Side-chain swaps in a minibinder against a rubrerythrin domain protein

The target is a rubrerythrin diiron-binding domain-containing protein from Ignavibacteriota.

Target sequence: MRIETTKDILKHSRKFHKLIAEYYHSLSKNSDKERVKLLLNYLEERENQIEKTLEEMEFSLSSHVLNSWFSHSQCQTRLDQLAKLVTEENPDIDKVIDQFIYMDNCLIKIYSKLVHSAENVDVQEFFDNLTKLEENHKKKILKNASQFQDI

Starting binder sequence: MTMAERAREIYERFVREHPGELSPEAREELRASVEGRGERLAAREAEAEAAASSGSGYANLLLDNSMDDILDDIQQYLQIMLKFHRRR

Co-folded model of the target and the binder:
Amino acid sequence: MRIETTKDILKHSRKFHKLIAEYYHSLSKNSDKERVKLLLNYLEERENQIEKTLEEMEFSLSSHVLNSWFSHSQCQTRLDQLAKLVTEENPDIDKVIDQFIYMDNCLIKIYSKLVHSAENVDVQEFFDNLTKLEENHKKKILKNASQFQDI
Amino acid sequence: MTMAERAREIYERFVREHPGELSPEAREELRASVEGRGERLAAREAEAEAAASSGSGYANLLLDNSMDDILDDIQQYLQIMLKFHRRR
Repeated sequence: MRIETTKDILKHSRKFHKLIAEYYHSLSKNSDKERVKLLLNYLEERENQIEKTLEEMEFSLSSHVLNSWFSHSQCQTRLDQLAKLVTEENPDIDKVIDQFIYMDNCLIKIYSKLVHSAENVDVQEFFDNLTKLEENHKKKILKNASQFQDI
Repeated sequence: MTMAERAREIYERFVREHPGELSPEAREELRASVEGRGERLAAREAEAEAAASSGSGYANLLLDNSMDDILDDIQQYLQIMLKFHRRR
């Protein structure tokens, strides 16, 4: 089990969302379908927005919250699997989005467990806010992906 | 009304609803962040409107849903940051 601070966990979450935004951007540039480009550009902006929120949350946290150590788990991000899906000659956008949702669910599980295990109320609230932020993010991705298929 | 104007209206309502709950420094940080988010969204709106003028029905649907979703995101952001600043 990897030992990570709150700061380390936040850094991984920000890096995840930055990378996903880059993948959406690349997929959009390489698509010749206008409606796919519009969906991917929207999803890219959502990732930029959540990454910016995480950055601002990091600046607002006290050093005590940022440096808290957790020995319980690590985020199970499958970045190499995503890189393969994105670089396929004809990427399956639905499969790519499903993998992004899978990894987002991994973050949600980590944040949920950290809410229950944290001894400090500030740390509990921080991870509760992260959980709600990621759950709202997932909900909106799924909503927009569904509307894409209906058009 | 532009996305920049809508974002500013959300910030102004937020400040009216939370008088005295934030330091002047915190209010300015949140104002600047909302302004920047609004400007990015206005740029996205202009791109989507150009695509909609090409006759894409999907562009119109995405624009309507995206505006509501992004306004929700800004409201969520402000409520999260209020919790962090108010506890000080």

All structures and outcomes here are computed predictions, plausible but unverified by measurement.

The first candidate makes two swaps in the binder, D69N and Y77E. D69 forms a salt bridge with target K143 and hydrogen bonds with K140 and N144, while Y77 lies against target T53 and hydrogen-bonds to E56. The predicted binding call for the pair is a large loss. No reliable bound arrangement emerges, so there are no new contacts to read and neither swap can be singled out.

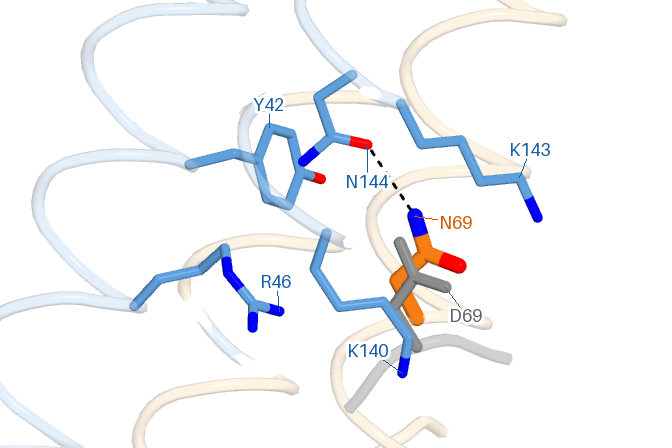
D69N near target Y42, R46, K140, K143 and N144, with the old side chain gray, the new one orange and target residues blue. Each close-up shows one of several predicted models, with close polar atoms joined by dashes; some don't hold up in repeat predictions, and the text doesn't count them.

M81A shortens a binder methionine that rests on target E56 and M57. With this swap, the complex should form about as readily, and the starting design remains the running best. Alanine makes no lasting target contact, which suggests that the methionine's packing is dispensable or offset by small adjustments elsewhere.

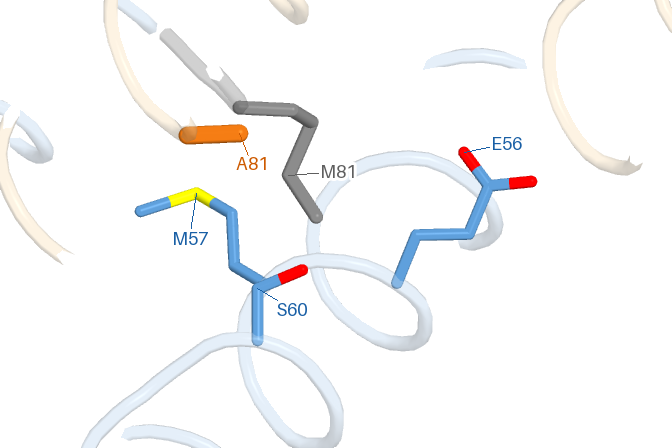
M81A beside target E56, M57 and S60.

The next candidate combines D69Y and K83L. D69 holds target K140, K143 and N144, and K83 hydrogen-bonds to target N129 near the like-charged K132. The modelled complex seems much more loosely bound. The binder cannot be placed with confidence, so contacts offer no explanation.

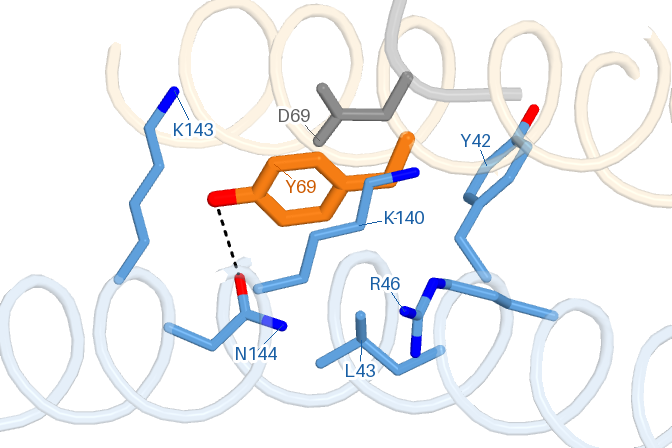
D69Y among target Y42, R46, K140, K143 and N144.

N65H changes a residue in the binder's third helix that has no persistent contact with the target. We'd expect binding to be much stronger than the running best's, and the swap is carried forward. Histidine makes no persistent contact either. However, binder D69, a helical turn away, moves its salt bridge from target K143 to R46, and binder K83 is no longer close to target K132. The benefit may therefore be indirect, though the contacts do not establish its cause.

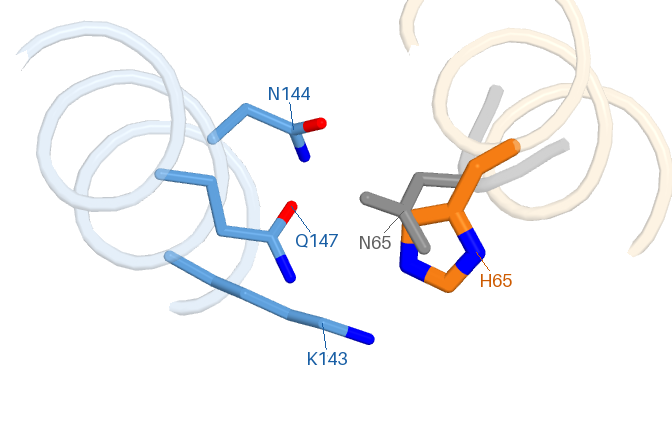
N65H near target K143, N144 and Q147.

D69Y and Y77R are tried together. In the running best, D69 bridges to target R46 and hydrogen-bonds to Y42, K140 and N144, while Y77 covers target T53 and E56. This binder is predicted to engage the target far less tightly than the running best does. Y69 reaches target R46, Q49, H137 and K140, R77 pairs with target E56 and bonds to S60, and the binder shifts. These contacts apparently cannot replace the original ones.

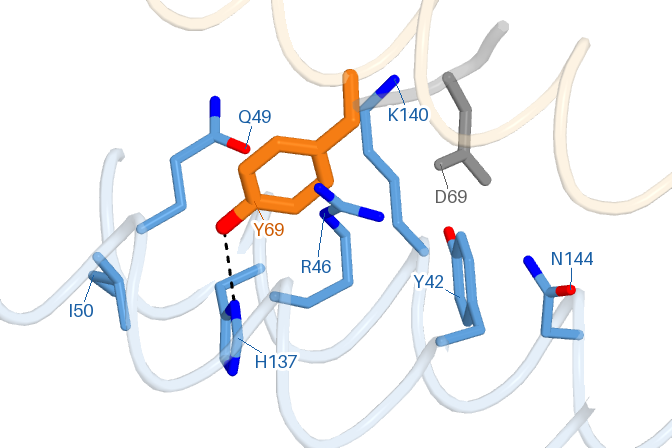
D69Y with target Y42, R46, Q49, H137 and K140.

Q76N removes one methylene from a binder glutamine that leans on target L133 and hydrogen-bonds to N136. The computed affinity declines. Asparagine only grazes those two residues. Since the amide group is retained, the likely problem is reach.

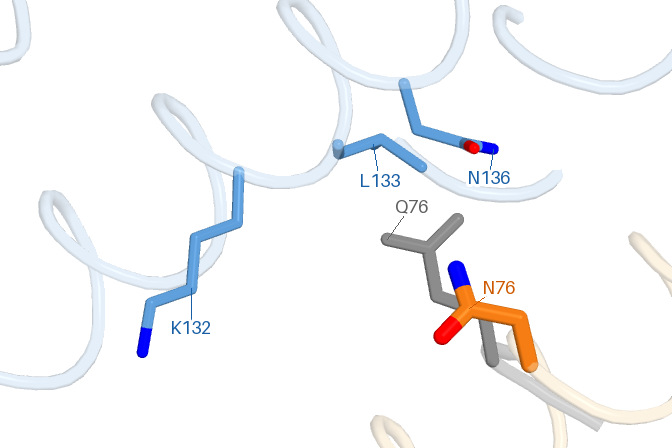
Q76N facing target K132, L133 and N136.

D72L and K83L replace two binder charges with leucines. D72 just brushes target K140, whereas K83 lies along target E125 and hydrogen-bonds to N129. The predicted call is a large loss. L72 finds no regular partner, L83 scarcely reaches the lysine's partners, and binder I80 and M81 lose some packing. Leucine probably suits these polar surroundings poorly, but the two effects cannot be separated.

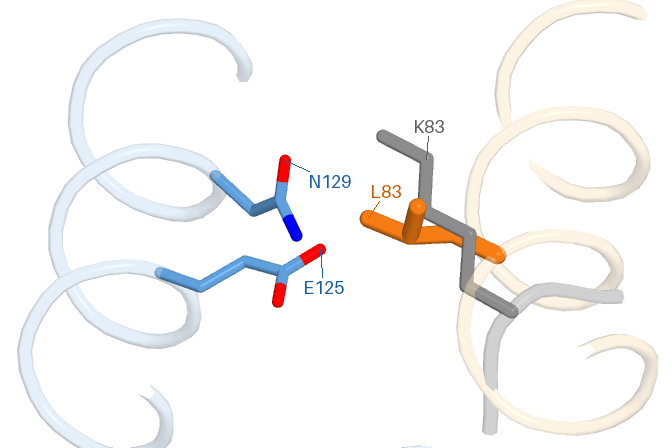
K83L beside target E125 and N129.

D69S puts a small, neutral side chain in place of the binder aspartate linking target Y42, R46, K140 and N144. The complex is expected to form less readily. Serine keeps the packing and backbone hydrogen bond with target K140 but loses the rest. This single swap points to the carboxylate, which can both pair with arginine and accept hydrogen bonds.

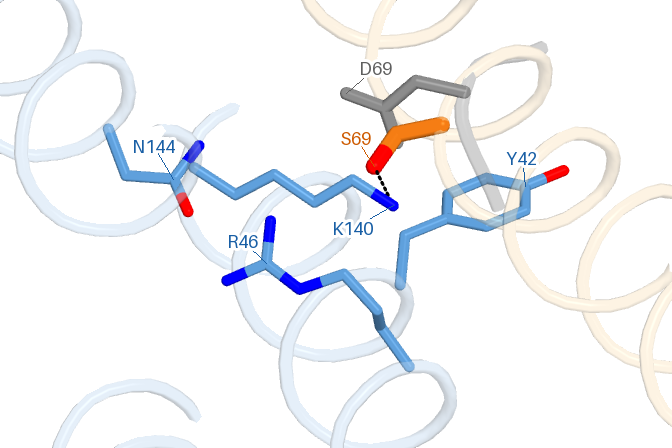
D69S among target Y42, R46, K140 and N144.

Another candidate pairs A52R with M81E. A52 skims target E34, and M81 sits against target E56 and M57. In the prediction, the complex seems far more loosely bound. The binder moves, R52 has no lasting contact, and E81 hydrogen-bonds to target S60. Because alanine is tolerated at 81, lost packing alone is an unlikely cause. An acid near target E56 may be repelled, although A52R could also be responsible.

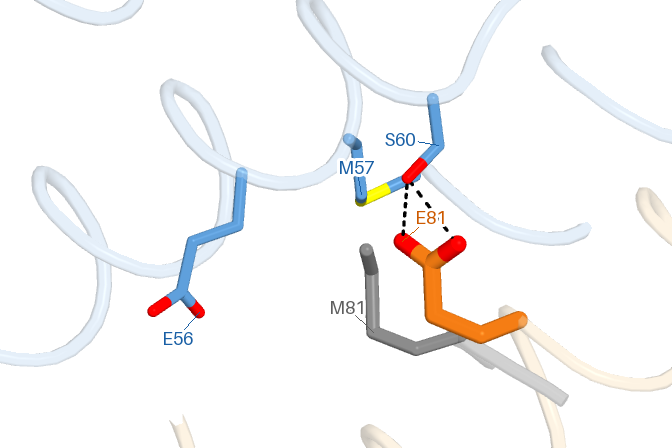
M81E near target E56, M57 and S60.

D69G removes the binder side chain that joins target Y42, R46 and N144 and rests on K140. We'd expect binding to be much weaker than the running best's. Only the backbone hydrogen bond to target K140 survives at this position. Glycine lacks even serine's packing and tends to destabilize helices, either of which could explain the steeper fall.

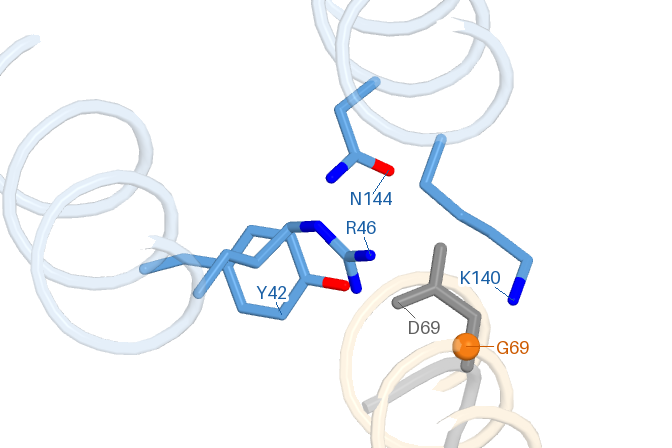
D69G with target Y42, R46, K140 and N144.

S66D and M67V alter neighbors on the binder. S66 touches target Y42 and hydrogen-bonds to N144, and M67 lightly meets the same tyrosine. The modelled binder engages the target less tightly than the running best does. D66 stays on target Y42 without the N144 bond, V67 has no dependable contact, and the binder shifts. Binder D69 also loses its packing on that tyrosine, so the pair may disturb the local fit.

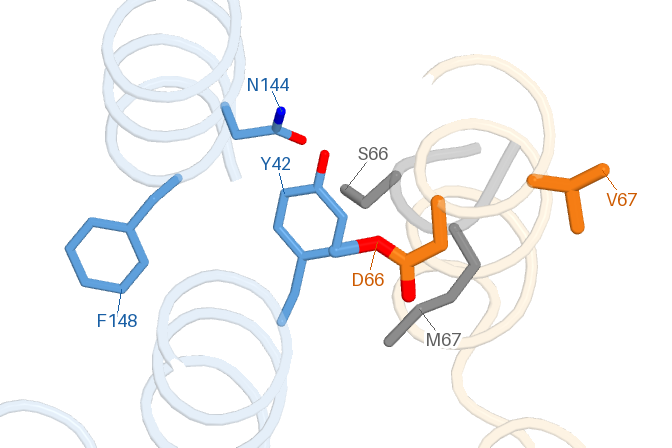
S66D and M67V near target Y42, N144 and F148.

S56E accompanies Q76N in the next candidate. S56, in a binder loop, grazes target E34, while Q76 contacts target L133 and N136. The predicted affinity declines. E56 settles on no partner and N76 hardly reaches target N136. The result resembles Q76N alone, with no sign that the loop swap compensates.

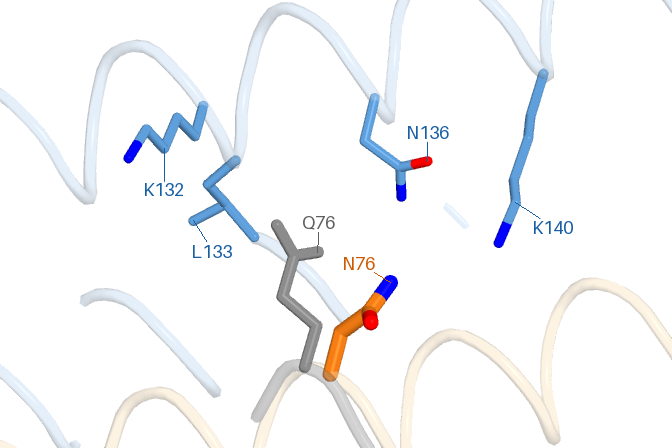
Q76N beside target K132, L133, N136 and K140.

D73E and K83Y come together. D73 bridges target R46 and K140 and hydrogen-bonds to N136, and K83 contacts target E125 and N129. The computed binding call is a loss. In a shifted complex, E73 keeps target R46 and touches Q49 but gives up K140 and N136, while Y83 keeps only target E125. The acid's length may matter as well as its charge, though the tyrosine confounds that reading.

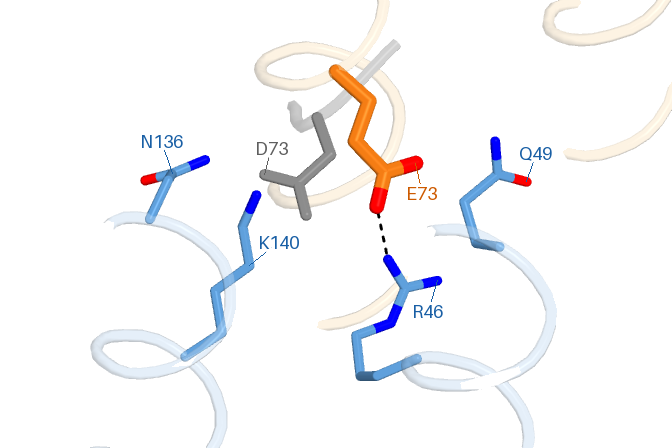
D73E among target R46, Q49, N136 and K140.

R37Q changes an arginine in the binder's second helix that hydrogen-bonds to target Q49 and T53 and forms a salt bridge with E56. The complex is predicted to form much less readily. Glutamine retains only a bond to target Q49, and binder D69 loses its bridge to target R46. Lost reach and charge at 37, together with changes farther along the interface, probably account for the drop.

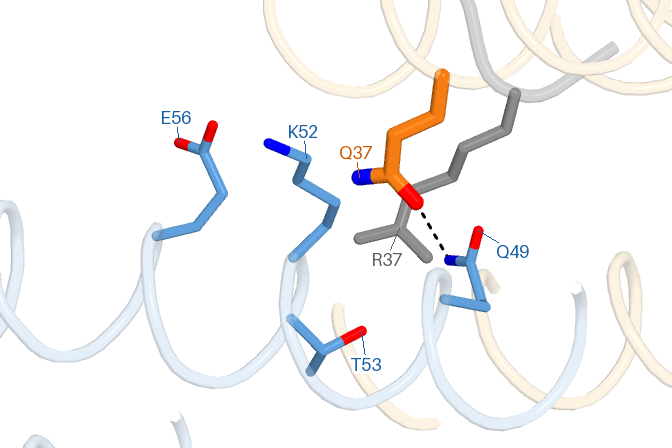
R37Q facing target Q49, K52, T53 and E56.

R37W with D73G replaces both that arginine, which holds target Q49, T53 and E56, and the aspartate holding target R46, N136 and K140. The modelled complex seems more loosely bound. W37 lies against target Q49 and K52, and G73 makes only glancing contacts. The loss is milder than with R37Q alone, perhaps because tryptophan's broad ring recovers some packing.

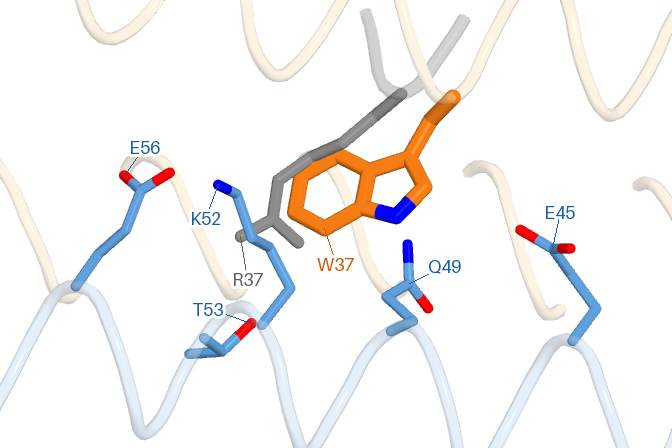
R37W near target Q49, K52, T53 and E56.

L41P and A48E both fall in the binder's second helix, where L41 touches target E45 and A48 has no regular partner. We'd expect weaker binding than the running best's. Neither new residue holds the target, and binder R44 loses its packing on target E45. Proline may distort the helix, although its effect is not isolated.

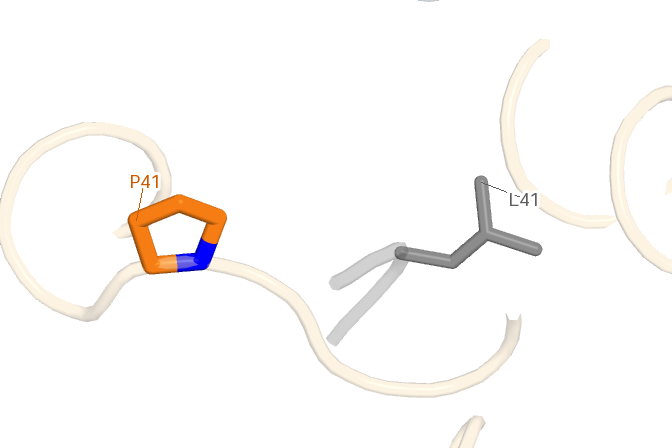
L41P, with the old binder overlaid on the new pose and no target residue near enough to draw.

G36W and H85M are tried next. G36 has no lasting target contact, and H85 brushes target S60. This binder is predicted to engage the target more tightly than the running best does, and both swaps are carried forward. W36 now lies against target K52, while M85 still only brushes target S60. An aromatic ring along lysine's hydrocarbon stem is a plausible source of the gain, but neither swap is tested alone.

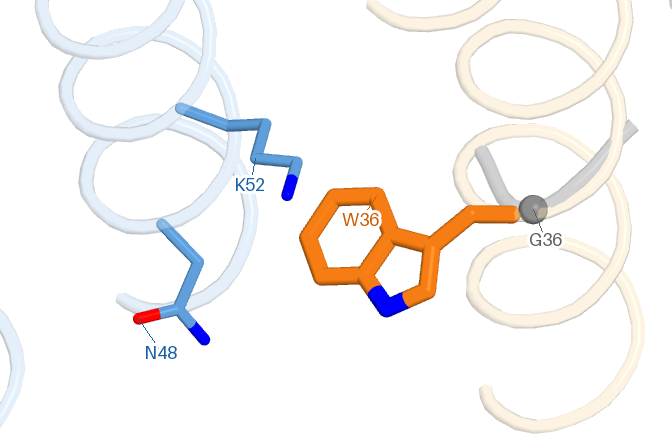
G36W beside target N48 and K52.

D69F and D73L make two binder aspartates hydrophobic. Between them, the acids bond to target Y42, R46, N136, K140 and N144. The computed affinity declines sharply. F69 rests on target K140 and L73 on target I50, but the acids' salt bridges and hydrogen bonds disappear, and binder Q76 loses its hold too. Nonpolar packing seems a poor substitute at this positively charged patch.

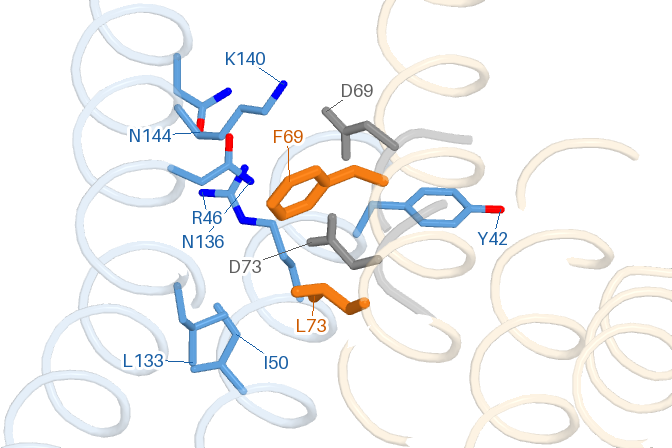
D69F and D73L among target Y42, R46, I50, N136, K140 and N144.

L62I moves the branch point of a binder side chain that skims target R35 and F148. The predicted binding call is essentially no change, so the swap is not kept. Isoleucine settles against target F148 and I151, but this closer contact apparently adds little.

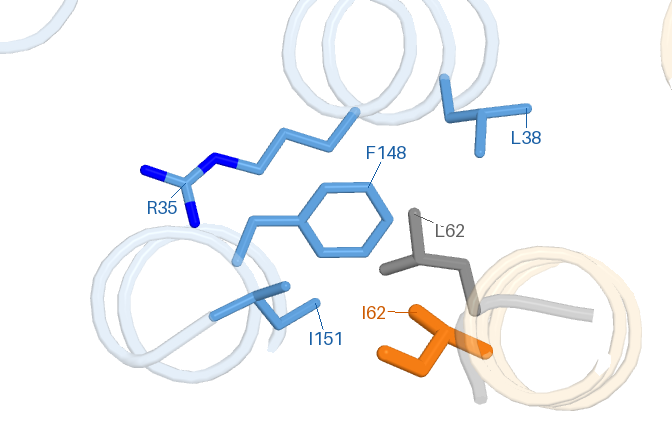
L62I near target R35, L38, F148 and I151.

The best design overall carries G36W, N65H and H85M. It is predicted to bind far better than the starting binder, with a confidently modelled interface.

Its sequence: MTMAERAREIYERFVREHPGELSPEAREELRASVEWRGERLAAREAEAEAAASSGSGYANLLLDHSMDDILDDIQQYLQIMLKFMRRR

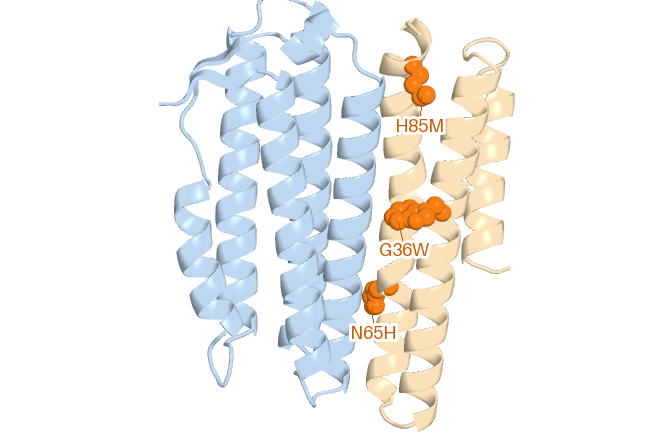
The whole final complex, with the target pale blue, the binder pale orange and the side chains that differ from the start as orange spheres.

The predictions favor a binder whose third helix presents short acids, D69 and D73, to target R46 and K140 and the polar groups around them. The evidence is clearest at 69, since 73 is only changed alongside other positions. They also favor glutamine at 76, long enough to reach target N136, and arginine at 37, spanning target Q49, T53 and E56. Binder Y77 and K83 look worth keeping, again on evidence from paired swaps. Binder I70, I80 and F84 supply nonpolar packing, and R40, R44 and R87 meet target acids, though none of these is tested.

Around that core, the predictions favor histidine at binder position 65, and tryptophan at 36 together with methionine at 85. They tolerate alanine at 81 and isoleucine at 62. They argue against neutral or bulky replacements for the two aspartates and against shortening 37 or 76, and less certainly against acids at 66, 77 or 81 and proline in the second helix.